Interviewer: The target chain ends in a phenylalanine that forms part of the binding site. The protein is the bacterial UPF0102 protein CL3_25670, or possibly one domain of it, and the binder is a 69-residue minibinder.

Target: MQEEKRRKGPAGRKSTRARGARHEELAAAFLEKQGYVILEKNFFCRTGEIDIIAREGDTLVFVEVKYRKDLAAGDPAEAVNERKQEKIRKAAAFYLYARGLSPEQPCRFDVVAILGSDFRLLRDAF

Starting binder: MERREGETREERRRRNKEFLRRRVRAYREAARELVEKLKKLGVSESEARRIVRSMDLEELFEYLEYLSQ

Computed backbone of the complex, before any changes:
């Protein structure tokens, strides 16, 4: 027997951030099915942030996760704007430095676009 | 296919590689220089490295500029 519905008052306000973290977890699982090895999620530094850092073979891949509930909210496969791209590139440079990785490390920038429950991998997106 | 942006996949990879290379090298050089300046001010090498390790590039440049006065 199910309850009609019992809602705590403002419990829903926290679900937006938890939902964003959930999309990144789902994107990571999707990438693993594509053969990626997930290294880190939610990397932050002063200059920017990176949703997922992964490895595909010898290439270090910095992944931006974009989510839209439906197309009325916009197409998540649309290009990442130039300002966001710059922030991601700067965060990637800091990651290489902070982890002691070679400046010659092969790197790539991908996007995982999620539209509702449909996933797309945009390799080498920017 | 229009090439007005002018960037193929190979050109994009080269641009990104050059950006990352230059910025990582800038981090390393600035960090090294700041460690040396802190040591000259009497900070032990281990403490200087600890201080510098936590800084981003802009912080490194700000402190180097300050210490060069």
């Amino acid at each position: 027997m199910q309850e009609e519905k019992r809602r705590k008052g403002p419990a829903g306000r926290k679900s937006t951030r938890a939902r964003g973290a959930r999309h990144e977890e789902l994107a990571a699982a999707f990438l693993e099915k594509q053969g990626y090895v997930i290294l880190e999620k939610n990397f932050f530094c002063r200059t920017g942030e990176i949703d997922i850092i992964a490895r595909e073979g010898d290439t270090l891949v910095f992944v931006e996760v974009k989510y839209r509930k439906d197309l009325a909210a916009g197409d998540p496969a649309e290009a990442v704007n130039e300002r966001k791209q710059e922030k991601i590139r700067k965060a990637a440079a800091f990651y290489l430095y902070a982890r002691g990785l070679s400046p010659e490390q092969p790197c790539r920038f991908d996007v995982v676009a999620i539209l509702g429950s449909d996933f797309r991998l945009l390799r080498d997106a920017f | 296919m229009e090439r007005r942006e002018g960037e193929t996949r190979e050109e994009r990879r080269r641009r990104n590689k050059e950006f990352l290379r230059r910025r990582v090298r800038a981090y390393r050089e600035a960090a090294r220089e700041l460690v040396e300046k802190l040591k000259k001010l009497g900070v032990s090498e281990s403490e200087a490295r600890r201080i510098v390790r936590s800084m981003d590039l802009e912080e490194l440049f700000e402190y180097l500029e300050y210490l060069s006065q």

How do they meet?

Designer: The structures and binding effects here, however plausible, are computed and not measured. The binder's first helix runs from that terminal Phe126, across a target helix bearing Ala93 and Leu96, to the target loop around Pro103. Binder Asp56 and Glu59 reach target Arg46. This design is our first baseline.

Interviewer: If you tried R21Q/R25K in the binder, what would you anticipate?

Designer: Essentially no change in predicted binding. Both arginines form salt bridges with target Glu104. Gln21 hydrogen-bonds to it instead and touches target Pro103, while Lys25 makes no lasting contact. Those bridges seem dispensable, and the baseline stays.

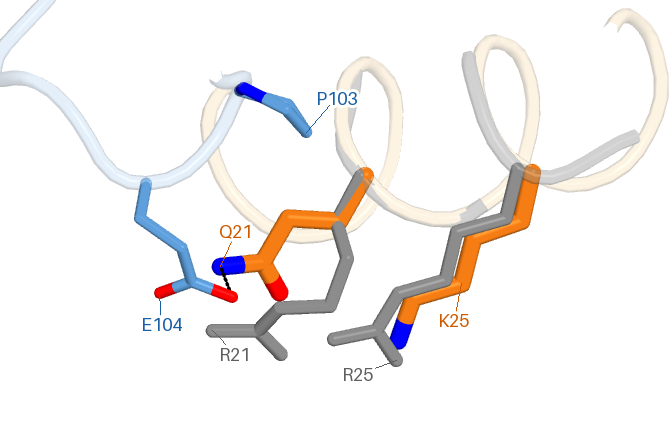
R21Q/R25K beside target Pro103 and Glu104, with old side chains gray, new ones orange and target residues blue. Only one of the repeated predictions is pictured each time, with dashes for its possible hydrogen bonds; a bond that most other predictions lack is treated as absent in the text.

Interviewer: How does L20P/V24A alter the interaction?

Designer: It is greatly diminished in the prediction. Binder Leu20 lies against target Ala92, Ala93, Leu96, Cys107 and Phe109, and Val24 against Ala93, Leu96 and Pro103. No reliable placement emerges afterward. Proline may disrupt the helix, and alanine covers less of this hydrophobic patch.

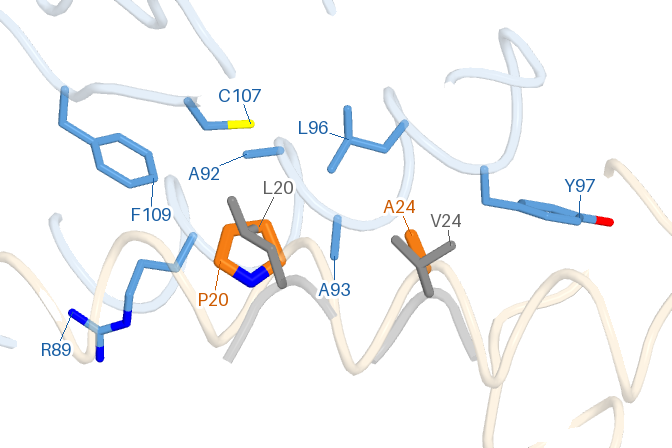
L20P/V24A with target Ala92, Ala93, Leu96, Cys107 and Phe109.

Interviewer: Can you tell me whether R12F/R21H helps or damages the interface?

Designer: Predicted binding suffers. Phe12 still rests on target Phe126 but cannot make the arginine's hydrogen bond to the Asp124 backbone. His21 trades the salt bridge with target Glu104 for a hydrogen bond. Either loss could contribute.

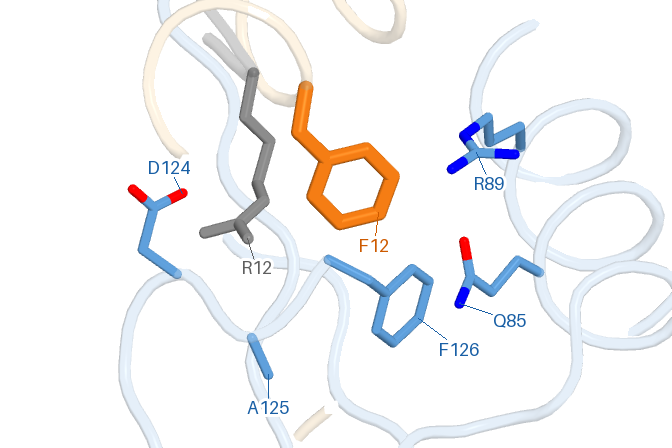
R12F near target Asp124 and Phe126.

Interviewer: Tell me whether R9P/R12M affects binding.

Designer: In the model, it doesn't appear to. Binder Arg9 only grazes target Arg123 and Asp124, so proline has little contact to lose. Met12 gives up the backbone hydrogen bond but lies against target Asp124 and Phe126, which may compensate. The baseline stands.

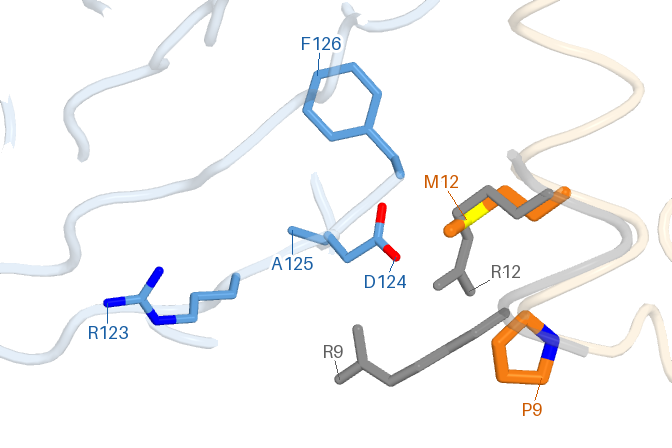
R9P/R12M near target Arg123, Asp124 and Phe126.

Interviewer: What would you expect from R15H/F19I?

Designer: A decline in predicted binding. His15 removes a positive charge from beside target Arg89, which ought to be welcome. However, binder Phe19 lies against target Arg89 and Lys90, and Ile19 only brushes Arg89. The lost packing may be the cost, though this step doesn't separate the changes.

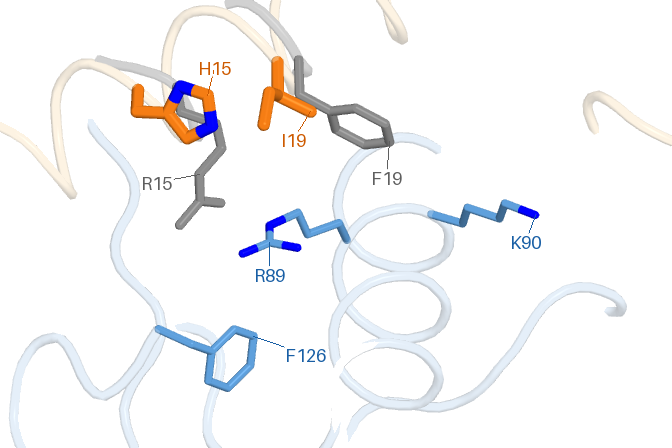
R15H/F19I with target Arg89 and Lys90.

Interviewer: What does R12F/R13K do to the interaction?

Designer: The model has it diminished. Lys13 keeps the salt bridge with target Asp124, but Phe12 leaves Phe126 and only skims target Gln85 and Arg89. Binder Asn16 also loses its hydrogen bond to the Phe126 backbone, suggesting a looser hold on the target's tail.

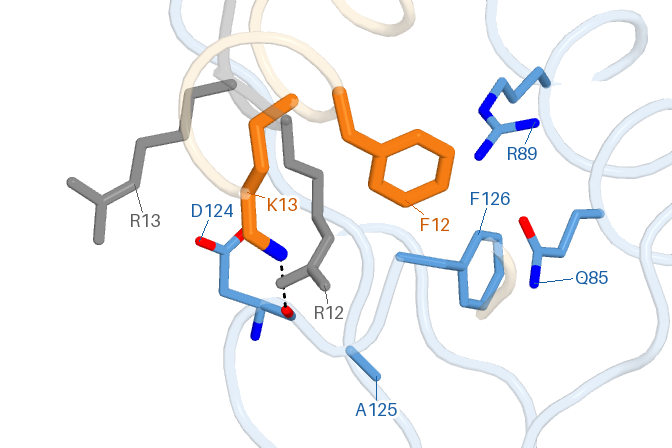
R12F/R13K with target Gln85, Arg89, Asp124 and Phe126.

Interviewer: Does the interface gain or lose with R12Y/L20Y?

Designer: Predicted binding suffers badly. The original side chains touch the target's tail and hydrophobic patch, respectively, and with the tyrosines there is no trustworthy complex. I suspect a large ring with a polar tip fits poorly where leucine sits, but Tyr12 may share the blame.

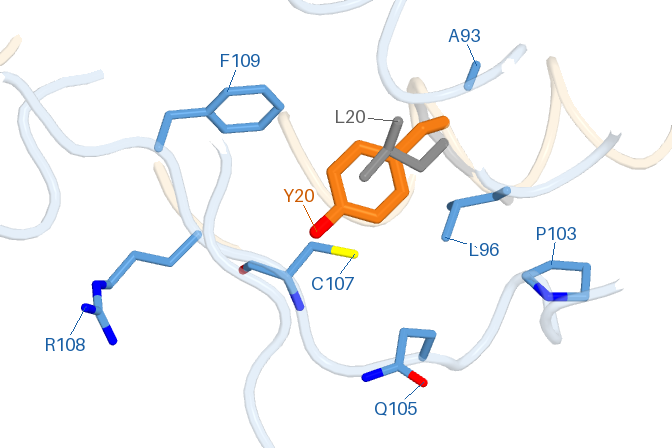
L20Y among target Ala93, Leu96, Cys107 and Phe109.

Interviewer: Does R9P/F19W affect how the binder binds?

Designer: Not appreciably, by prediction. Pro9 stays marginal, and Trp19 covers target Arg89 and Lys90 as phenylalanine does. Their long side chains can apparently accommodate either ring. We keep the baseline.

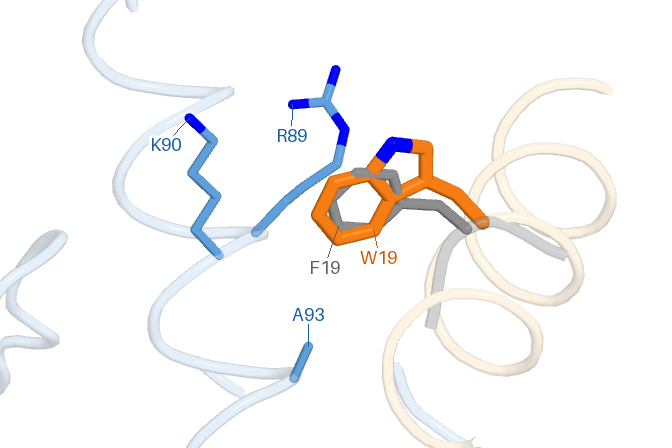
F19W beside target Arg89 and Lys90.

Interviewer: If you tried R9H/E59A, what would happen?

Designer: Essentially no change is predicted. His9 gains packing and a hydrogen bond at target Asp124, while Ala59 drops the salt bridge with target Arg46. The effects may cancel, or both may be small. Neither change is kept.

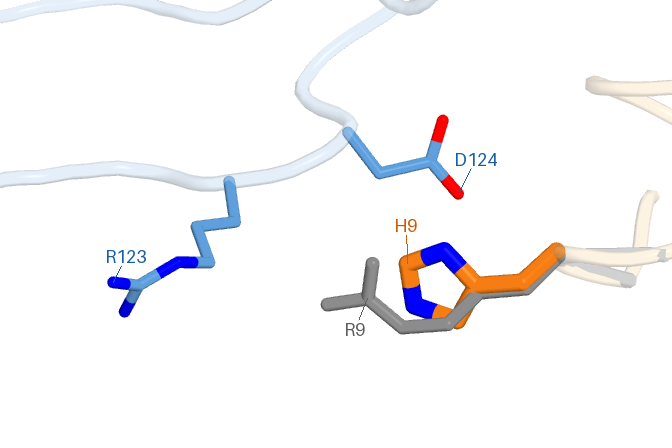
R9H near target Arg123 and Asp124.

Interviewer: How does F19Q/E59S alter the interaction?

Designer: It is predicted to weaken. Gln19 gives up the packing on target Arg89 and Lys90 and just reaches Glu86. Ser59 replaces the salt bridge to target Arg46 with a hydrogen bond. Since the previous step tolerates losing that bridge, I lean toward Gln19 as the cause.

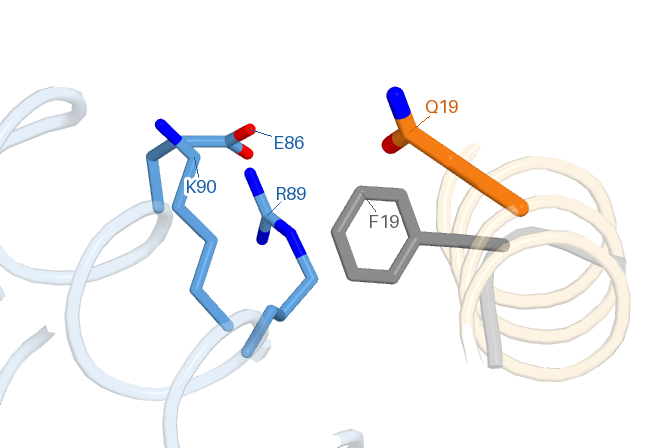
F19Q with target Glu86, Arg89 and Lys90.

Interviewer: Can you say whether R12F/V24Y helps or damages the interface?

Designer: The computed damage is large. Phe12 keeps target Phe126, and Tyr24 trades target Ala93 for Tyr97 and a hydrogen bond to the Leu101 backbone. But the binder shifts, with its Leu20 losing target Phe109 and its Arg25 losing Pro103 and Glu104. Tyrosine may be too bulky to let the helix settle.

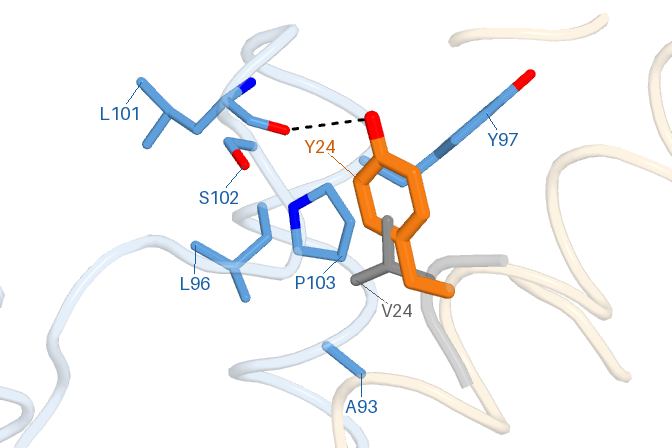
V24Y with target Ala93, Leu96, Tyr97, Leu101 and Pro103.

Interviewer: Tell me whether R9V/K17N affects binding.

Designer: It seems to: predicted binding improves. Binder Lys17 hardly reaches target Glu104, whereas Asn17 nestles against target Cys107 and hydrogen-bonds to its backbone. A short amide suits an exposed strand backbone. Val9 also packs against target Asp124, and binder Arg13 now touches target Arg108 despite their like charges. The credit can't be divided, and both changes enter the baseline.

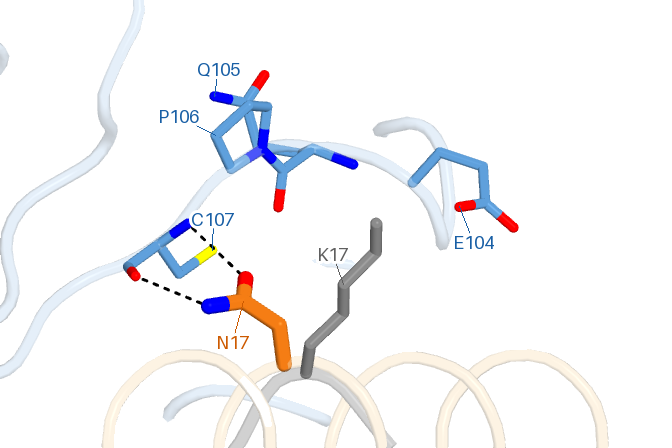
K17N near target Glu104 and Cys107.

Interviewer: What would you anticipate from R12K/F19Q?

Designer: A predicted decline from that new baseline. Lys12 preserves arginine's contacts with target Asp124 and Phe126. Gln19 again loses the packing on target Arg89 and Lys90, making it the likelier cause.

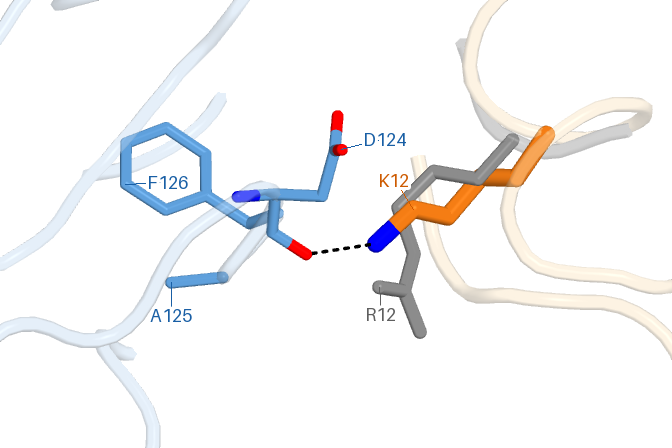
R12K beside target Asp124 and Phe126.

Interviewer: How does R13K/R23W change the interaction?

Designer: It is sharply diminished in the model. Lys13 loses the salt bridge with target Asp124 and the contact with Arg108. Binder Arg23 lies along target Lys90 and Ala93, but Trp23 scarcely meets Ala93. Binder Asn17 loses its hydrogen bond too. The long, flexible arginines may fit in ways these replacements cannot.

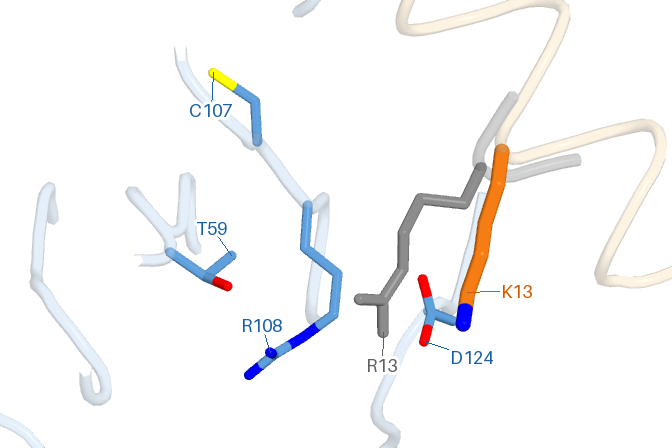
R13K with target Arg108 and Asp124.

Interviewer: Does the interface gain or lose with R21V/V24Y?

Designer: Predicted binding loses. Val21 keeps target Pro103 but not Glu104, and Tyr24 again swaps target Ala93 for Tyr97. Binder Asn17 and Arg28 lose their hydrogen bonds to the backbone of target Cys107 and Leu101, consistent with a large ring unsettling its neighbors.

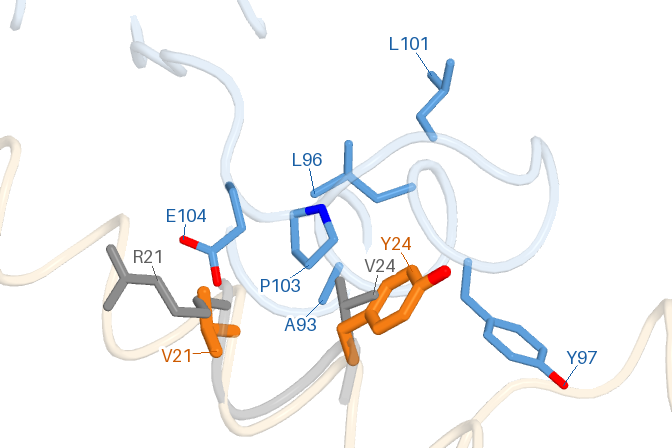
R21V/V24Y with target Ala93, Tyr97, Pro103 and Glu104.

Interviewer: Does E2D/R12F affect binding?

Designer: It doesn't appear to in the prediction. Binder Glu2 has no lasting contact, and Asp2 merely brushes target Gln85. Phe12 stays on target Phe126 without the hydrogen bond to Asp124. The earlier declines involving R12F may therefore owe more to its partners. The baseline holds.

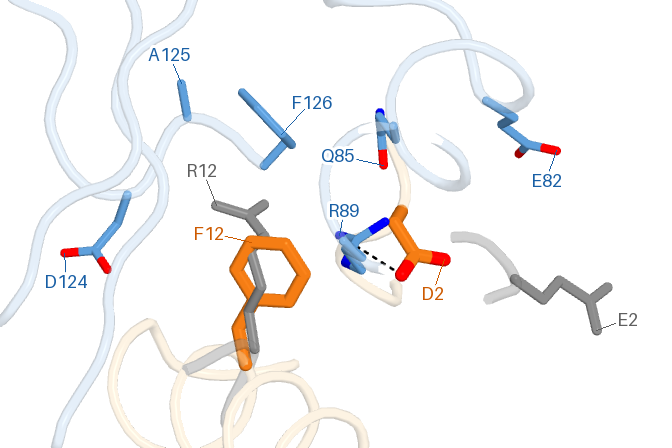
E2D/R12F with target Gln85, Asp124 and Phe126.

Interviewer: If you tried D56E/F61Y, what would you expect?

Designer: An improvement in predicted binding. In this baseline, binder Asp56 only grazes target Arg46 and Thr47. Glu56, one carbon longer, packs against target Cys45, Arg46 and Phe94 and hydrogen-bonds to the backbone of Arg46 and Thr47, and to the Thr47 side chain. The backbone of binder Val52 also bonds to target Tyr97. Neither residue at 61 makes steady target contact, so the extra reach is the likely explanation, though untested alone. Both changes join the baseline.

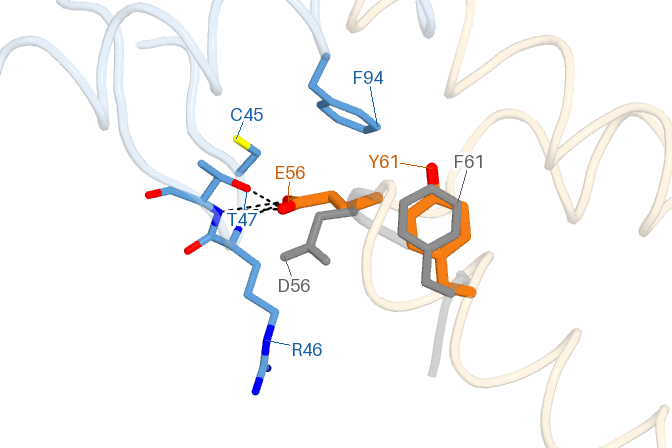
D56E/F61Y with target Cys45, Arg46, Thr47 and Phe94.

Interviewer: How does R13Q/E56D alter the interaction?

Designer: The model has it diminished. Gln13 keeps a hydrogen bond to target Asp124 but no salt bridge. Asp56 touches target Arg46 and Thr47 without glutamate's hydrogen bonds, and binder Val52 lets go of target Tyr97. That fits the argument about reach, although Gln13 may contribute.

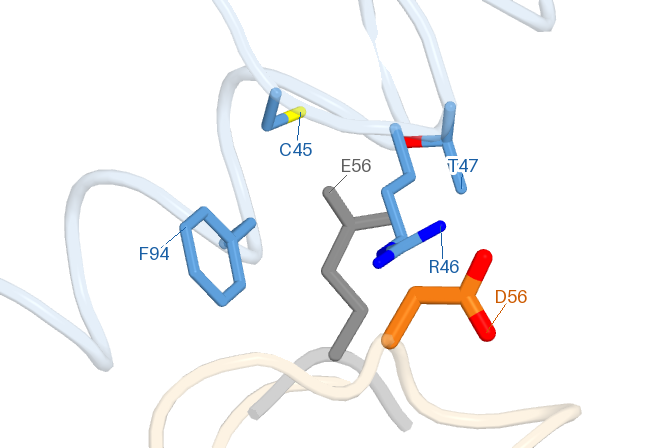
E56D with target Cys45, Arg46, Thr47 and Phe94.

Interviewer: Can you tell me whether V9E/F19P helps or damages the interface?

Designer: Neither: predicted binding holds. Glu9 puts a negative charge near target Asp124, and Pro19 loses target Arg89 and Lys90. New salt bridges, from binder Arg12 to target Asp124 and binder Arg14 to target Glu104, may compensate, but the contacts don't really explain why a proline in this helix is tolerated. The baseline stays.

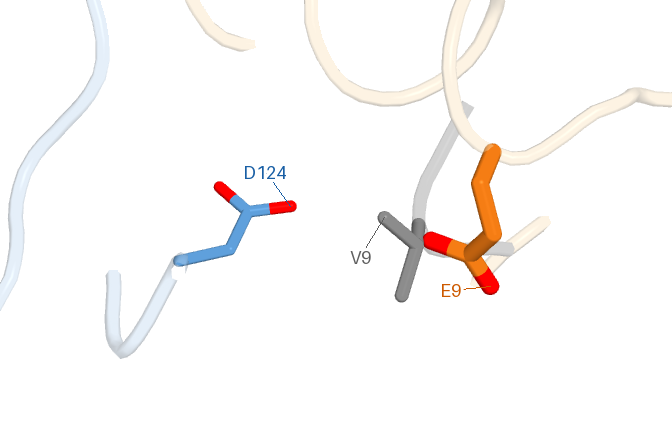
V9E near target Asp124, with the old binder laid onto the new pose.

Interviewer: Which design comes out best overall?

Designer: The one carrying R9V/K17N/D56E/F61Y. It is predicted to bind far better than the start, with a confidently modelled interface.

Final binder: MERREGETVEERRRRNNEFLRRRVRAYREAARELVEKLKKLGVSESEARRIVRSMELEELYEYLEYLSQ

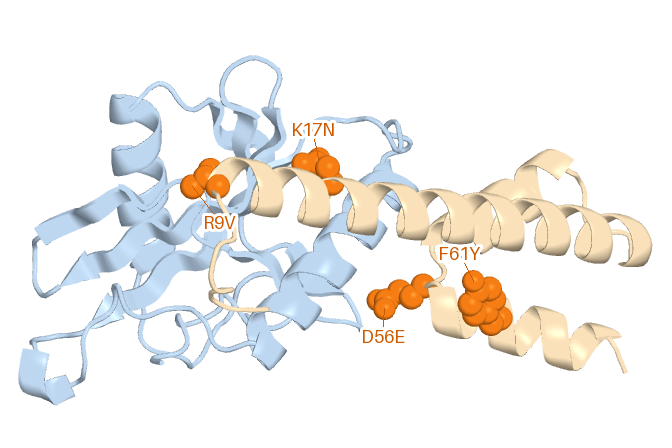
The final complex, with the target pale blue, the binder pale orange and the side chains that differ from the start as orange spheres.

Interviewer: What does this target want from a binder?

Designer: The predictions favor modest-sized hydrophobic side chains, Leu20 and Val24, on the target patch around Ala93 and Leu96. Around them, they favor polar groups of the right length: binder Asn17 at the target's Cys107 backbone, Glu56 at its Arg46 and Thr47 loop, and Arg13 at its Asp124. Binder Arg23 is worth keeping, and an aromatic at 19 is a reasonable choice, though the proline result shows it isn't essential. Binder positions 9, 12 and 59 allow more variety, as do the bridges to target Glu104.

They disfavor tyrosine at binder position 20 or 24, the proline and alanine pairing there, isoleucine or glutamine at 19, and shorter side chains at 13 or 56. Every step combines changes, so each single-position preference remains an inference.